This site, on a bacterial winged helix DNA-binding domain-containing protein, poses a mixed chemical problem. Acidic and basic side chains lie among small nonpolar patches, spread over helices and loops, so a binder has to cover exposed hydrocarbon without leaving charges stranded. The binder here is a nanobody. Every structure and outcome below is computed, and none rests on a binding measurement.

Target sequence: MPDLDKIIHERARLLILTHLASNEDTEVSFNDIQNKLDFSSGNLSVQLRKLADANYLKIHKTYKDNKPYTTVMITASGAAALKAYLEEMEQIIKSLKK

Starting nanobody: QVQLVESGGGLVQAGGSLRLSCAASGFALSTVPAHWYRQAPGKEREWVAAISRSGRGAHYADSVKGRFTISRDNAKNTVYLQMNSLKPEDTAVYYCNVALEKEGDNYAAYWGQGTQVTVSS

The two are predicted to dock like this:
Amino acid sequence: MPDLDKIIHERARLLILTHLASNEDTEVSFNDIQNKLDFSSGNLSVQLRKLADANYLKIHKTYKDNKPYTTVMITASGAAALKAYLEEMEQIIKSLKK
Amino acid sequence: QVQLVESGGGLVQAGGSLRLSCAASGFALSTVPAHWYRQAPGKEREWVAAISRSGRGAHYADSVKGRFTISRDNAKNTVYLQMNSLKPEDTAVYYCNVALEKEGDNYAAYWGQGTQVTVSS
């Protein structure tokens, strides 16, 4: 019954997308995501790549003050998919409450 | 071999209607959500609409709400975009897009070649 997006229905990826969506169309730094969600840099990097490969976010790698600087931003596809995921989760909750 | 092929574009007068199709092959469209994007000349590719796997969840860009309807027919392995009340600013190449699992929880995005929609005033 539940039409849950498999890409989003994973703890780390759900948390990443909800964090990005709550920051209203702004690029969010890798370090901010890591600190806020308490991920190792390796695990965060892997999950961001999976989301980017699905076109749910974009990764922008650049330099700031001659140091590597990575930011990410949710895509419109990612935002729409997250919204659809949350609506399906709401339907699951409603079906249990009667 | 994964393939998406858009069709149904053309030249239409402002106020008119068109129905776009995106036929999928090499995978079952029923397993993934689908999206429509568009790209006008000299502009970035812009998201238009999304539909859930079941077709029960549909979402639209503000610029097309109330005029466009996304739908799917999983038996025909096809996604549609019904475009009504077309305006000159809807002129663009329209693309469909999906994300598929490759191996072991890895993903890739796929795009069609696009279909041209031209709306004259």

Numbering runs sequentially along each chain and follows no antibody scheme. Every change is made to the binder and compared with the baseline, the best design so far.

## Trial 1: Asp105 to Tyr

Asp105, in CDR3, forms salt bridges with the target's Arg13 and Lys50, plus a backbone hydrogen bond to that lysine. The change to Tyr is predicted to hurt badly, and the baseline stays. The variant finds no reliable placement on the target, probably because a neutral ring cannot replace a carboxylate between positive charges.

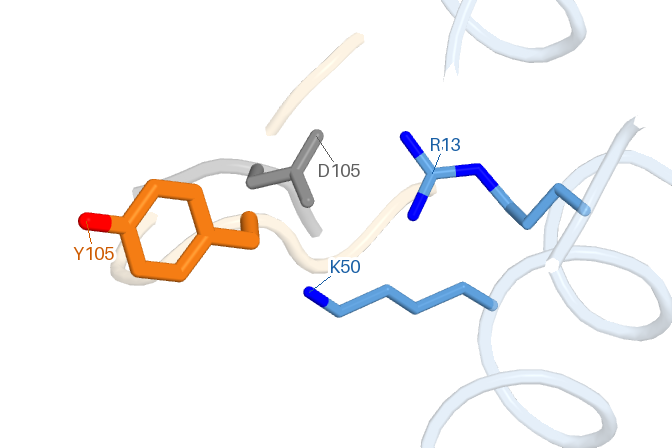
Asp105 to Tyr beside the target's Arg13 and Lys50, with the old side chain gray, the new one orange and target residues blue. Each close-up shows one of several predicted models, with close polar atoms joined by dashes; some don't hold up in repeat predictions, and the text doesn't count them.

## Trial 2: Ala99 to Met

Ala99, in CDR3, rests against the target's Ala54. The complex with Met is predicted to be tighter, and this variant becomes the baseline. Met99 keeps that contact and reaches the target's Ile7, so the likely benefit is better cover of a nonpolar patch. Elsewhere, the binder's His35 and Tyr37 side chains let go of the target's Ser77, while the binder's Trp47 meets that serine and its His59 meets the target's Ala80.

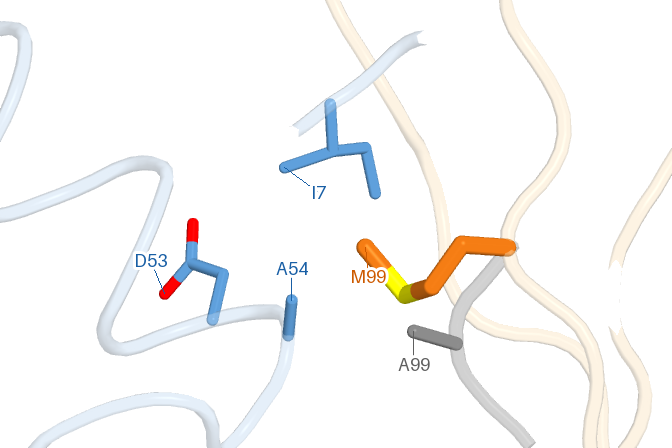
Ala99 to Met, with the target's Ile7, Asp53 and Ala54.

## Trial 3: Tyr107 to Val

Tyr107, in CDR3, lies against the target's Lys6 and Ile7. Predicted binding is severely impaired with Val, so Tyr stays. No dependable complex emerges. A short, branched side chain presumably cannot supply the ring's broad contact surface.

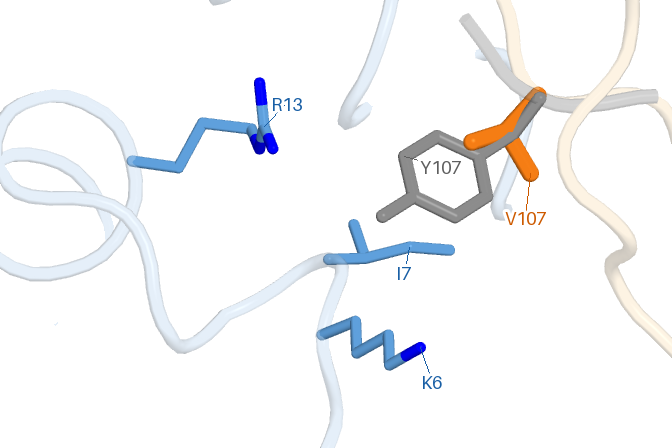
Tyr107 to Val, laid onto the baseline pose, with the target's Lys6, Ile7 and Arg13.

## Trial 4: Arg53 to Phe

Arg53, in CDR2, holds the target's Asp3 through a salt bridge and a backbone hydrogen bond. Phe is a non-event for predicted binding and is not kept. The ring contacts the target's Pro2, Asp3, Leu4 and Glu88, while the binder's Ser52 and Ser54 move their hydrogen bonds from Asp3 to Glu88. Either the new contacts offset the salt bridge or that bridge is worth little.

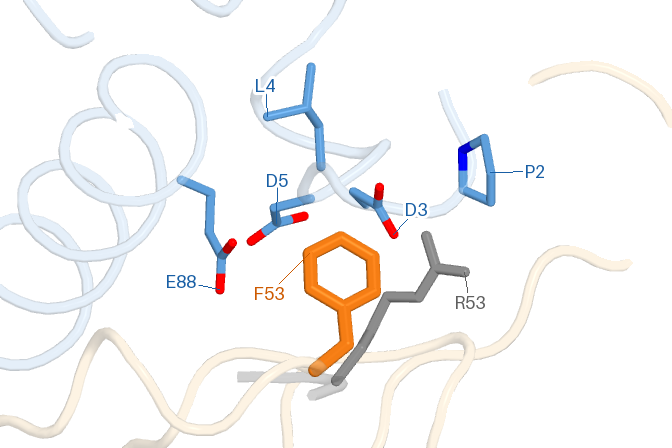
Arg53 to Phe, with the target's Pro2, Asp3, Leu4, Asp5 and Glu88.

## Trial 5: Tyr107 to Leu

Leu replaces the ring that covers the target's Lys6 and Ile7. The computed call is that binding is sharply down, and Tyr remains. The variant cannot be placed with confidence. Since Leu is larger than Val and also nonpolar, hydrophobicity alone appears insufficient here.

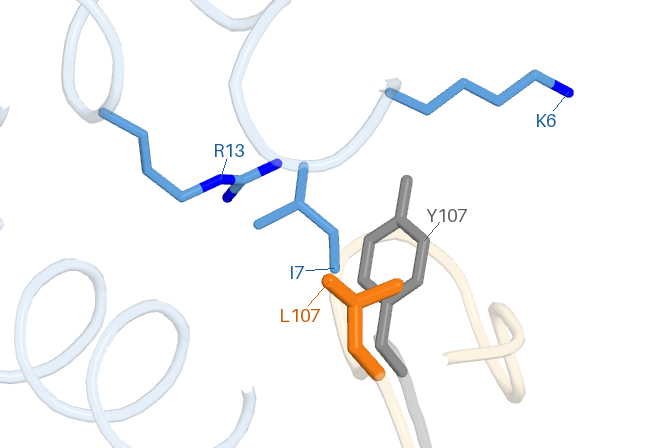
Tyr107 to Leu, superimposed on the baseline pose, with the target's Lys6, Ile7 and Arg13.

## Trial 6: His59 to Tyr

His59, in CDR2, sits against the target's helical Ala80, Lys83 and Ala84 and hydrogen bonds to its Glu87. The change seems to do nothing to modelled binding, so His stays. Tyr makes the same contacts, which suggests that either polar ring can cover the helix and donate a hydrogen bond.

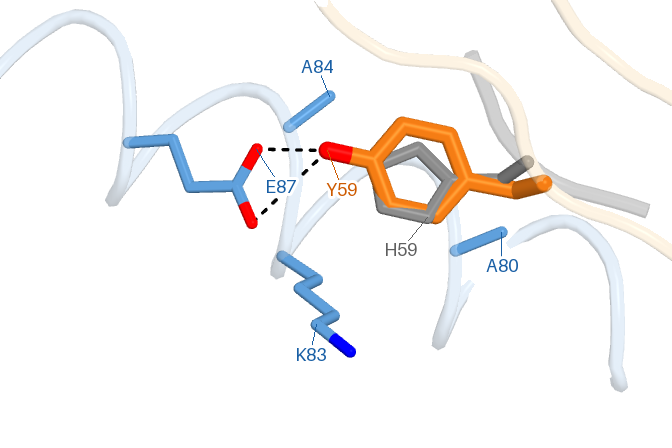
His59 to Tyr, with the target's Ala80, Lys83, Ala84 and Glu87.

## Trial 7: Asp105 to Asn

Asn takes the place of the acid paired with the target's Arg13 and Lys50. The complex is expected to be far looser, and Asp is retained. No credible binding arrangement appears. Asn nearly matches Asp in size and shape, so the missing negative charge is the likely cause.

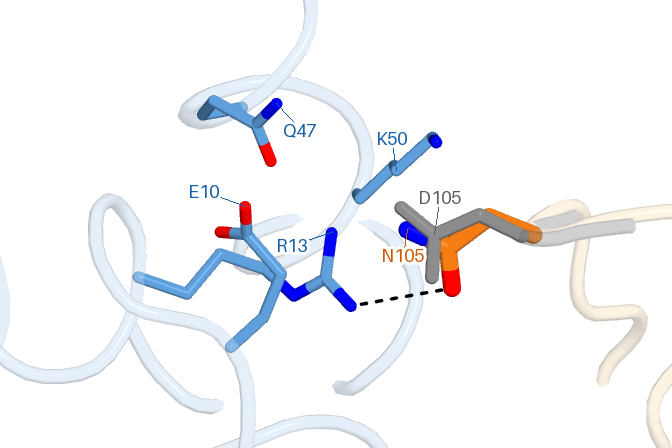
Asp105 to Asn, with the target's Glu10, Arg13, Gln47 and Lys50.

## Trial 8: Tyr107 to Arg

Arg replaces the Tyr resting on the target's Lys6 and Ile7. In the prediction, binding is heavily impaired, and the baseline holds. The variant settles into no trustworthy position. A flexible, positive side chain is probably a poor substitute for a ring, especially near the target's Lys6 and Arg13.

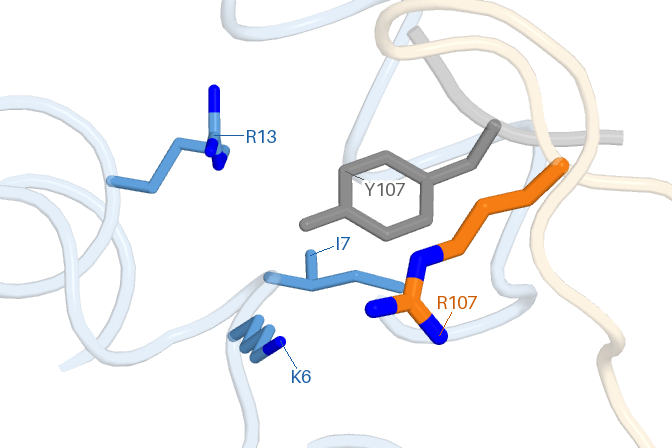
Tyr107 to Arg, with the target's Lys6, Ile7 and Arg13.

## Trial 9: Arg53 to Ser

Ser replaces the Arg that is salt-bridged and hydrogen bonded to the target's Asp3. The model reads this as a gain for binding, and Ser53 joins Met99 in the baseline. Ser merely touches Asp3, so the contacts do not explain the gain. Perhaps a small residue lets CDR2 sit more comfortably than Arg or Phe does.

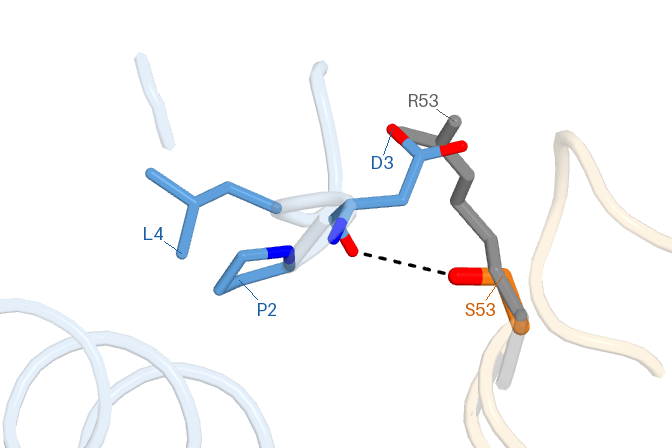
Arg53 to Ser, with the target's Pro2, Asp3 and Leu4.

## Trial 10: Gly57 to Phe

Gly57, in CDR2, only grazes the target's Glu87. With Phe, predicted binding is up, and the change is carried forward. The ring lies along the target's Ala84, Glu87, Glu88 and Gln91, and the binder's Ser52 gains a hydrogen bond to Glu88. Even polar residues have hydrocarbon stems, and Phe probably helps by covering those that Gly leaves exposed.

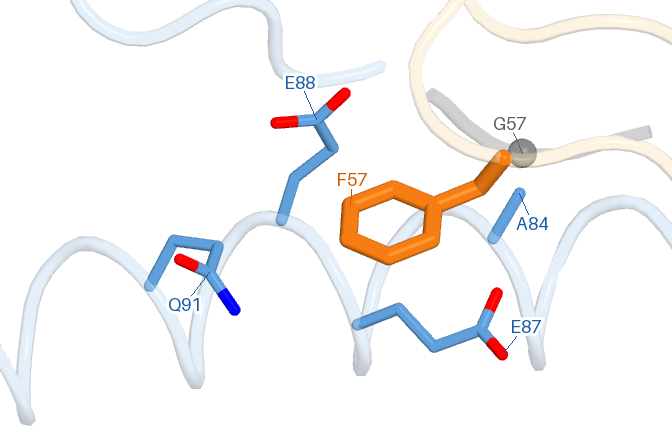
Gly57 to Phe, with the target's Ala84, Glu87, Glu88 and Gln91.

## Trial 11: Tyr107 to His

In this baseline, Tyr107 still contacts the target's Lys6 and Ile7. The change to His has no clear predicted effect and is not adopted. His keeps both contacts, suggesting that a flat aromatic face matters more than the Tyr hydroxyl.

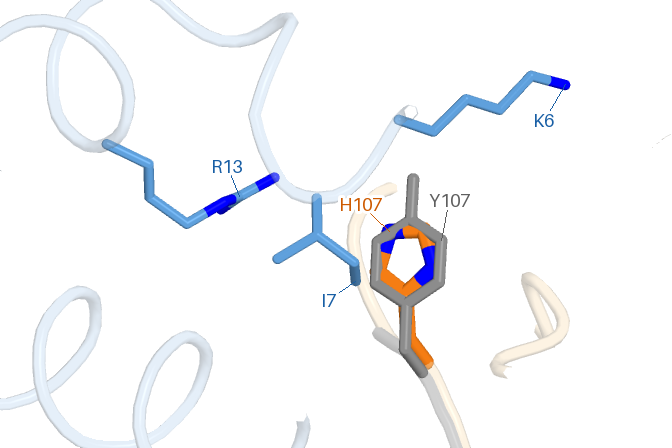
Tyr107 to His, with the target's Lys6, Ile7 and Arg13.

## Trial 12: Met99 to Val

Met99 now touches the target's Ile7, Asp53 and Ala54. The modelled complex with Val is likely no different in strength, so Met stays. Val loses Asp53 but keeps Ile7 and Ala54, apparently the contacts that count. Several others shift: the binder's Tyr37, for example, swaps its hydrogen bond from the target's Asn55 to Ser77.

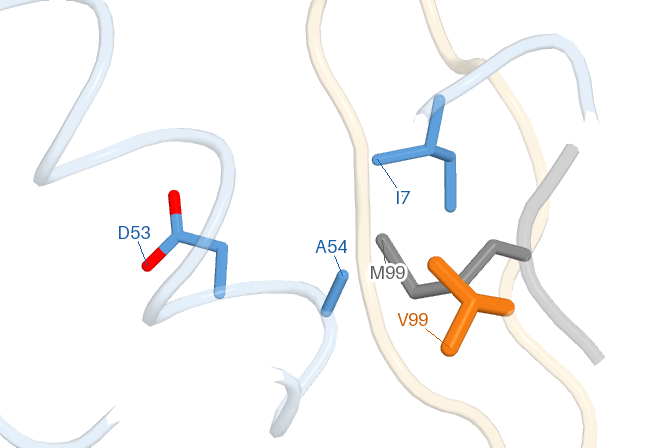
Met99 to Val, with the target's Ile7, Asp53 and Ala54.

## Trial 13: Tyr107 to Asp

An acid replaces the ring lying on the target's Lys6 and Ile7. Computed binding is impaired, and Tyr is kept. Asp touches only Ile7 and forms no salt bridge to Lys6. The binder's Asp105 also loses its bridge to the target's Arg13 and its backbone bond to Lys50, despite new hydrogen bonds elsewhere. The ring may therefore help to position the neighbouring part of CDR3.

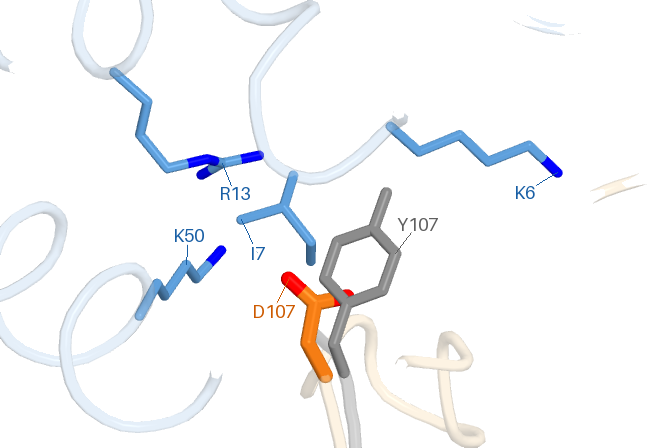
Tyr107 to Asp, with the target's Lys6, Ile7, Arg13 and Lys50.

## Trial 14: Ser53 to Gly

Ser53 by now just brushes the target's Asp3. Gly looks like a non-event for predicted binding, and Ser remains. Gly makes no lasting contact with the target, which implies that Ser contributes little directly.

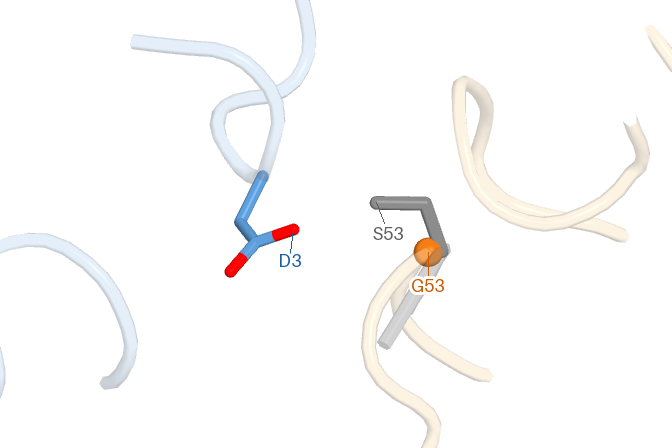
Ser53 to Gly, with the target's Asp3.

## Trial 15: Ser52 to Asn

Ser52, in CDR2, sits against the target's Glu88 and hydrogen bonds to it. The computed call for Asn is that binding is flat, so the baseline stands. Asn preserves the hydrogen bond, and the binder's Ser53 picks one up to the target's Asp3. Either small donor seems adequate.

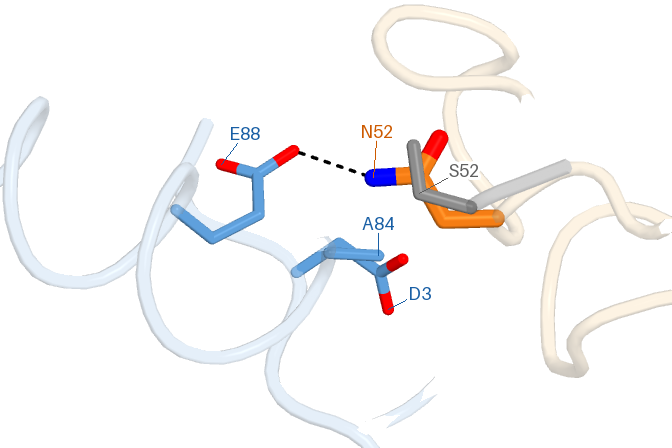
Ser52 to Asn, with the target's Asp3, Ala84 and Glu88.

## Trial 16: Tyr107 to Trp

Trp replaces Tyr over the target's Lys6 and Ile7. The change seems to leave predicted binding where it was and is not kept. Trp contacts the same residues, so the site appears to accept aromatic rings of different sizes without rewarding extra area.

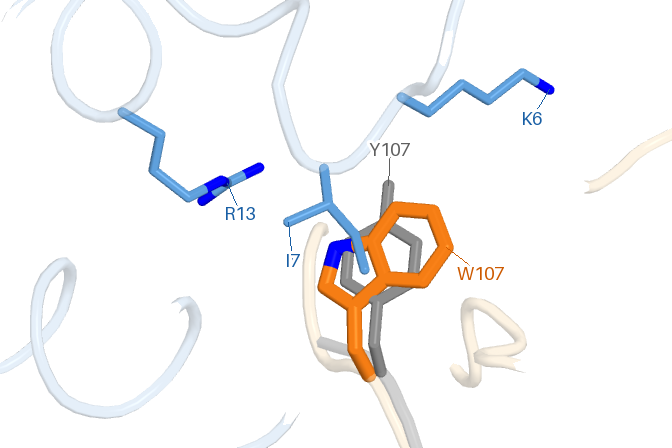
Tyr107 to Trp, with the target's Lys6, Ile7 and Arg13.

## Trial 17: Tyr107 to Gln

A neutral amide replaces the ring against the target's Lys6 and Ile7. The complex is predicted to be looser, and Tyr stays. Gln reaches Ile7 but loses Lys6. Every nonaromatic residue tried here fares worse than Tyr, which points to ring shape as the useful property.

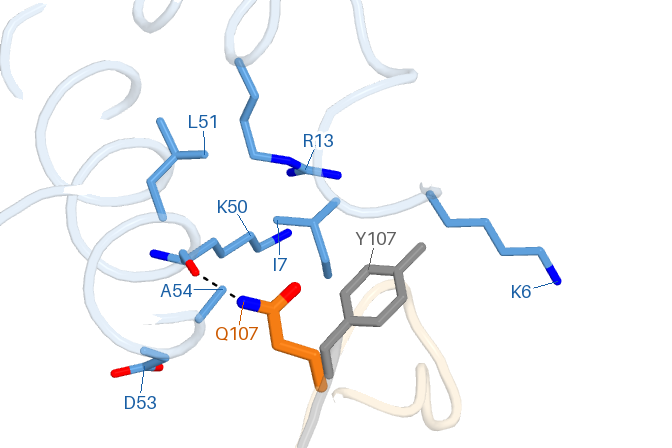
Tyr107 to Gln, with target residues including Lys6, Ile7, Arg13 and Ala54.

## Trial 18: Lys102 to Arg

Lys102, in CDR3, has no persistent contact with the target. Modelled binding is unchanged with Arg, and Lys is retained. Arg finds no partner either, as might be expected of a like-charged swap away from the interface.

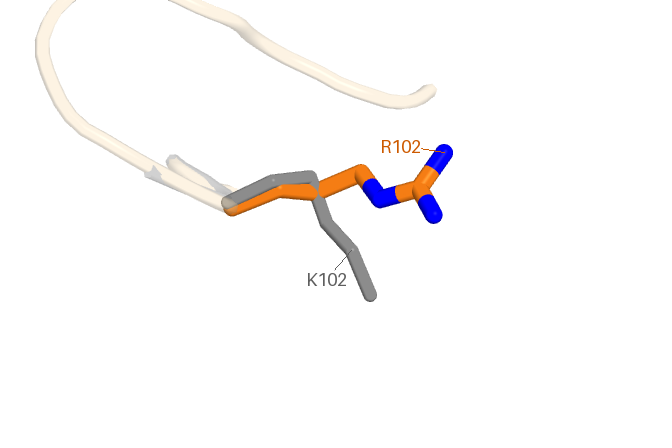
Lys102 to Arg, with no target residue near enough to be drawn.

## Trial 19: Ser53 to Ala

Ala replaces the Ser that lightly touches the target's Asp3. The prediction shows neither gain nor loss, so Ser stays. Ala only skims the target's Pro2 and Asp3. With Ser, Gly and Ala equivalent, small size is the most plausible advantage at this position.

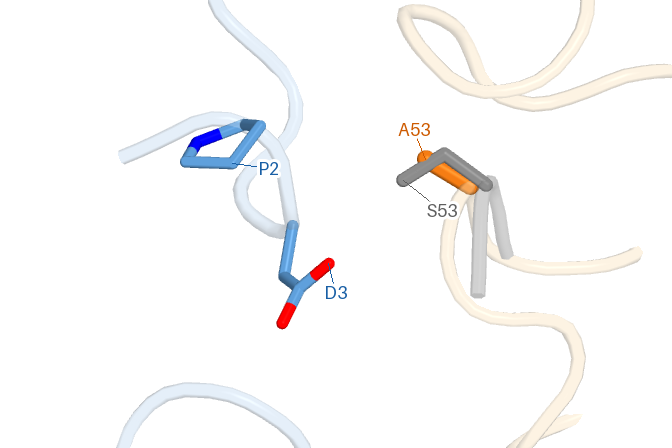
Ser53 to Ala, with the target's Pro2 and Asp3.

## The resulting design

The best design carries Ala99 to Met, Arg53 to Ser and Gly57 to Phe. It is predicted to bind far better than the starting nanobody, with a confidently modelled interface.

Final nanobody: QVQLVESGGGLVQAGGSLRLSCAASGFALSTVPAHWYRQAPGKEREWVAAISSSGRFAHYADSVKGRFTISRDNAKNTVYLQMNSLKPEDTAVYYCNVMLEKEGDNYAAYWGQGTQVTVSS

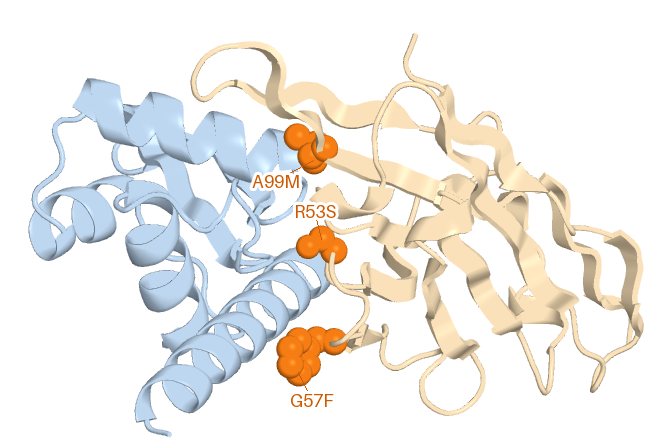
The whole final complex, with the target pale blue, the binder pale orange and the side chains that differ from the start as orange spheres.

## What the target wants

In CDR3, the predictions favor Asp at 105, facing the target's Arg13 and Lys50, and an aromatic ring at 107 (Tyr, His or Trp) over its Lys6 and Ile7. Position 99 does best with a nonpolar side chain, Met or Val, that spans the target's Ile7 and Ala54.

In CDR2, they favor Phe at 57 and His or Tyr at 59 along the target helix running from Ala80 to Gln91. Position 52 suits a small donor to the target's Glu88, and position 53 a small residue. The binder's Ser54 and Arg56 also engage Glu88, while its Pro33, Tyr37 and Trp47 meet the target's Asp5, Asn55 and the patch around Ser77, respectively. These supporting positions are untested.

The predictions argue against losing the charge at 105 or the ring at 107, and against a bulky residue at 53, even one that offers a salt bridge.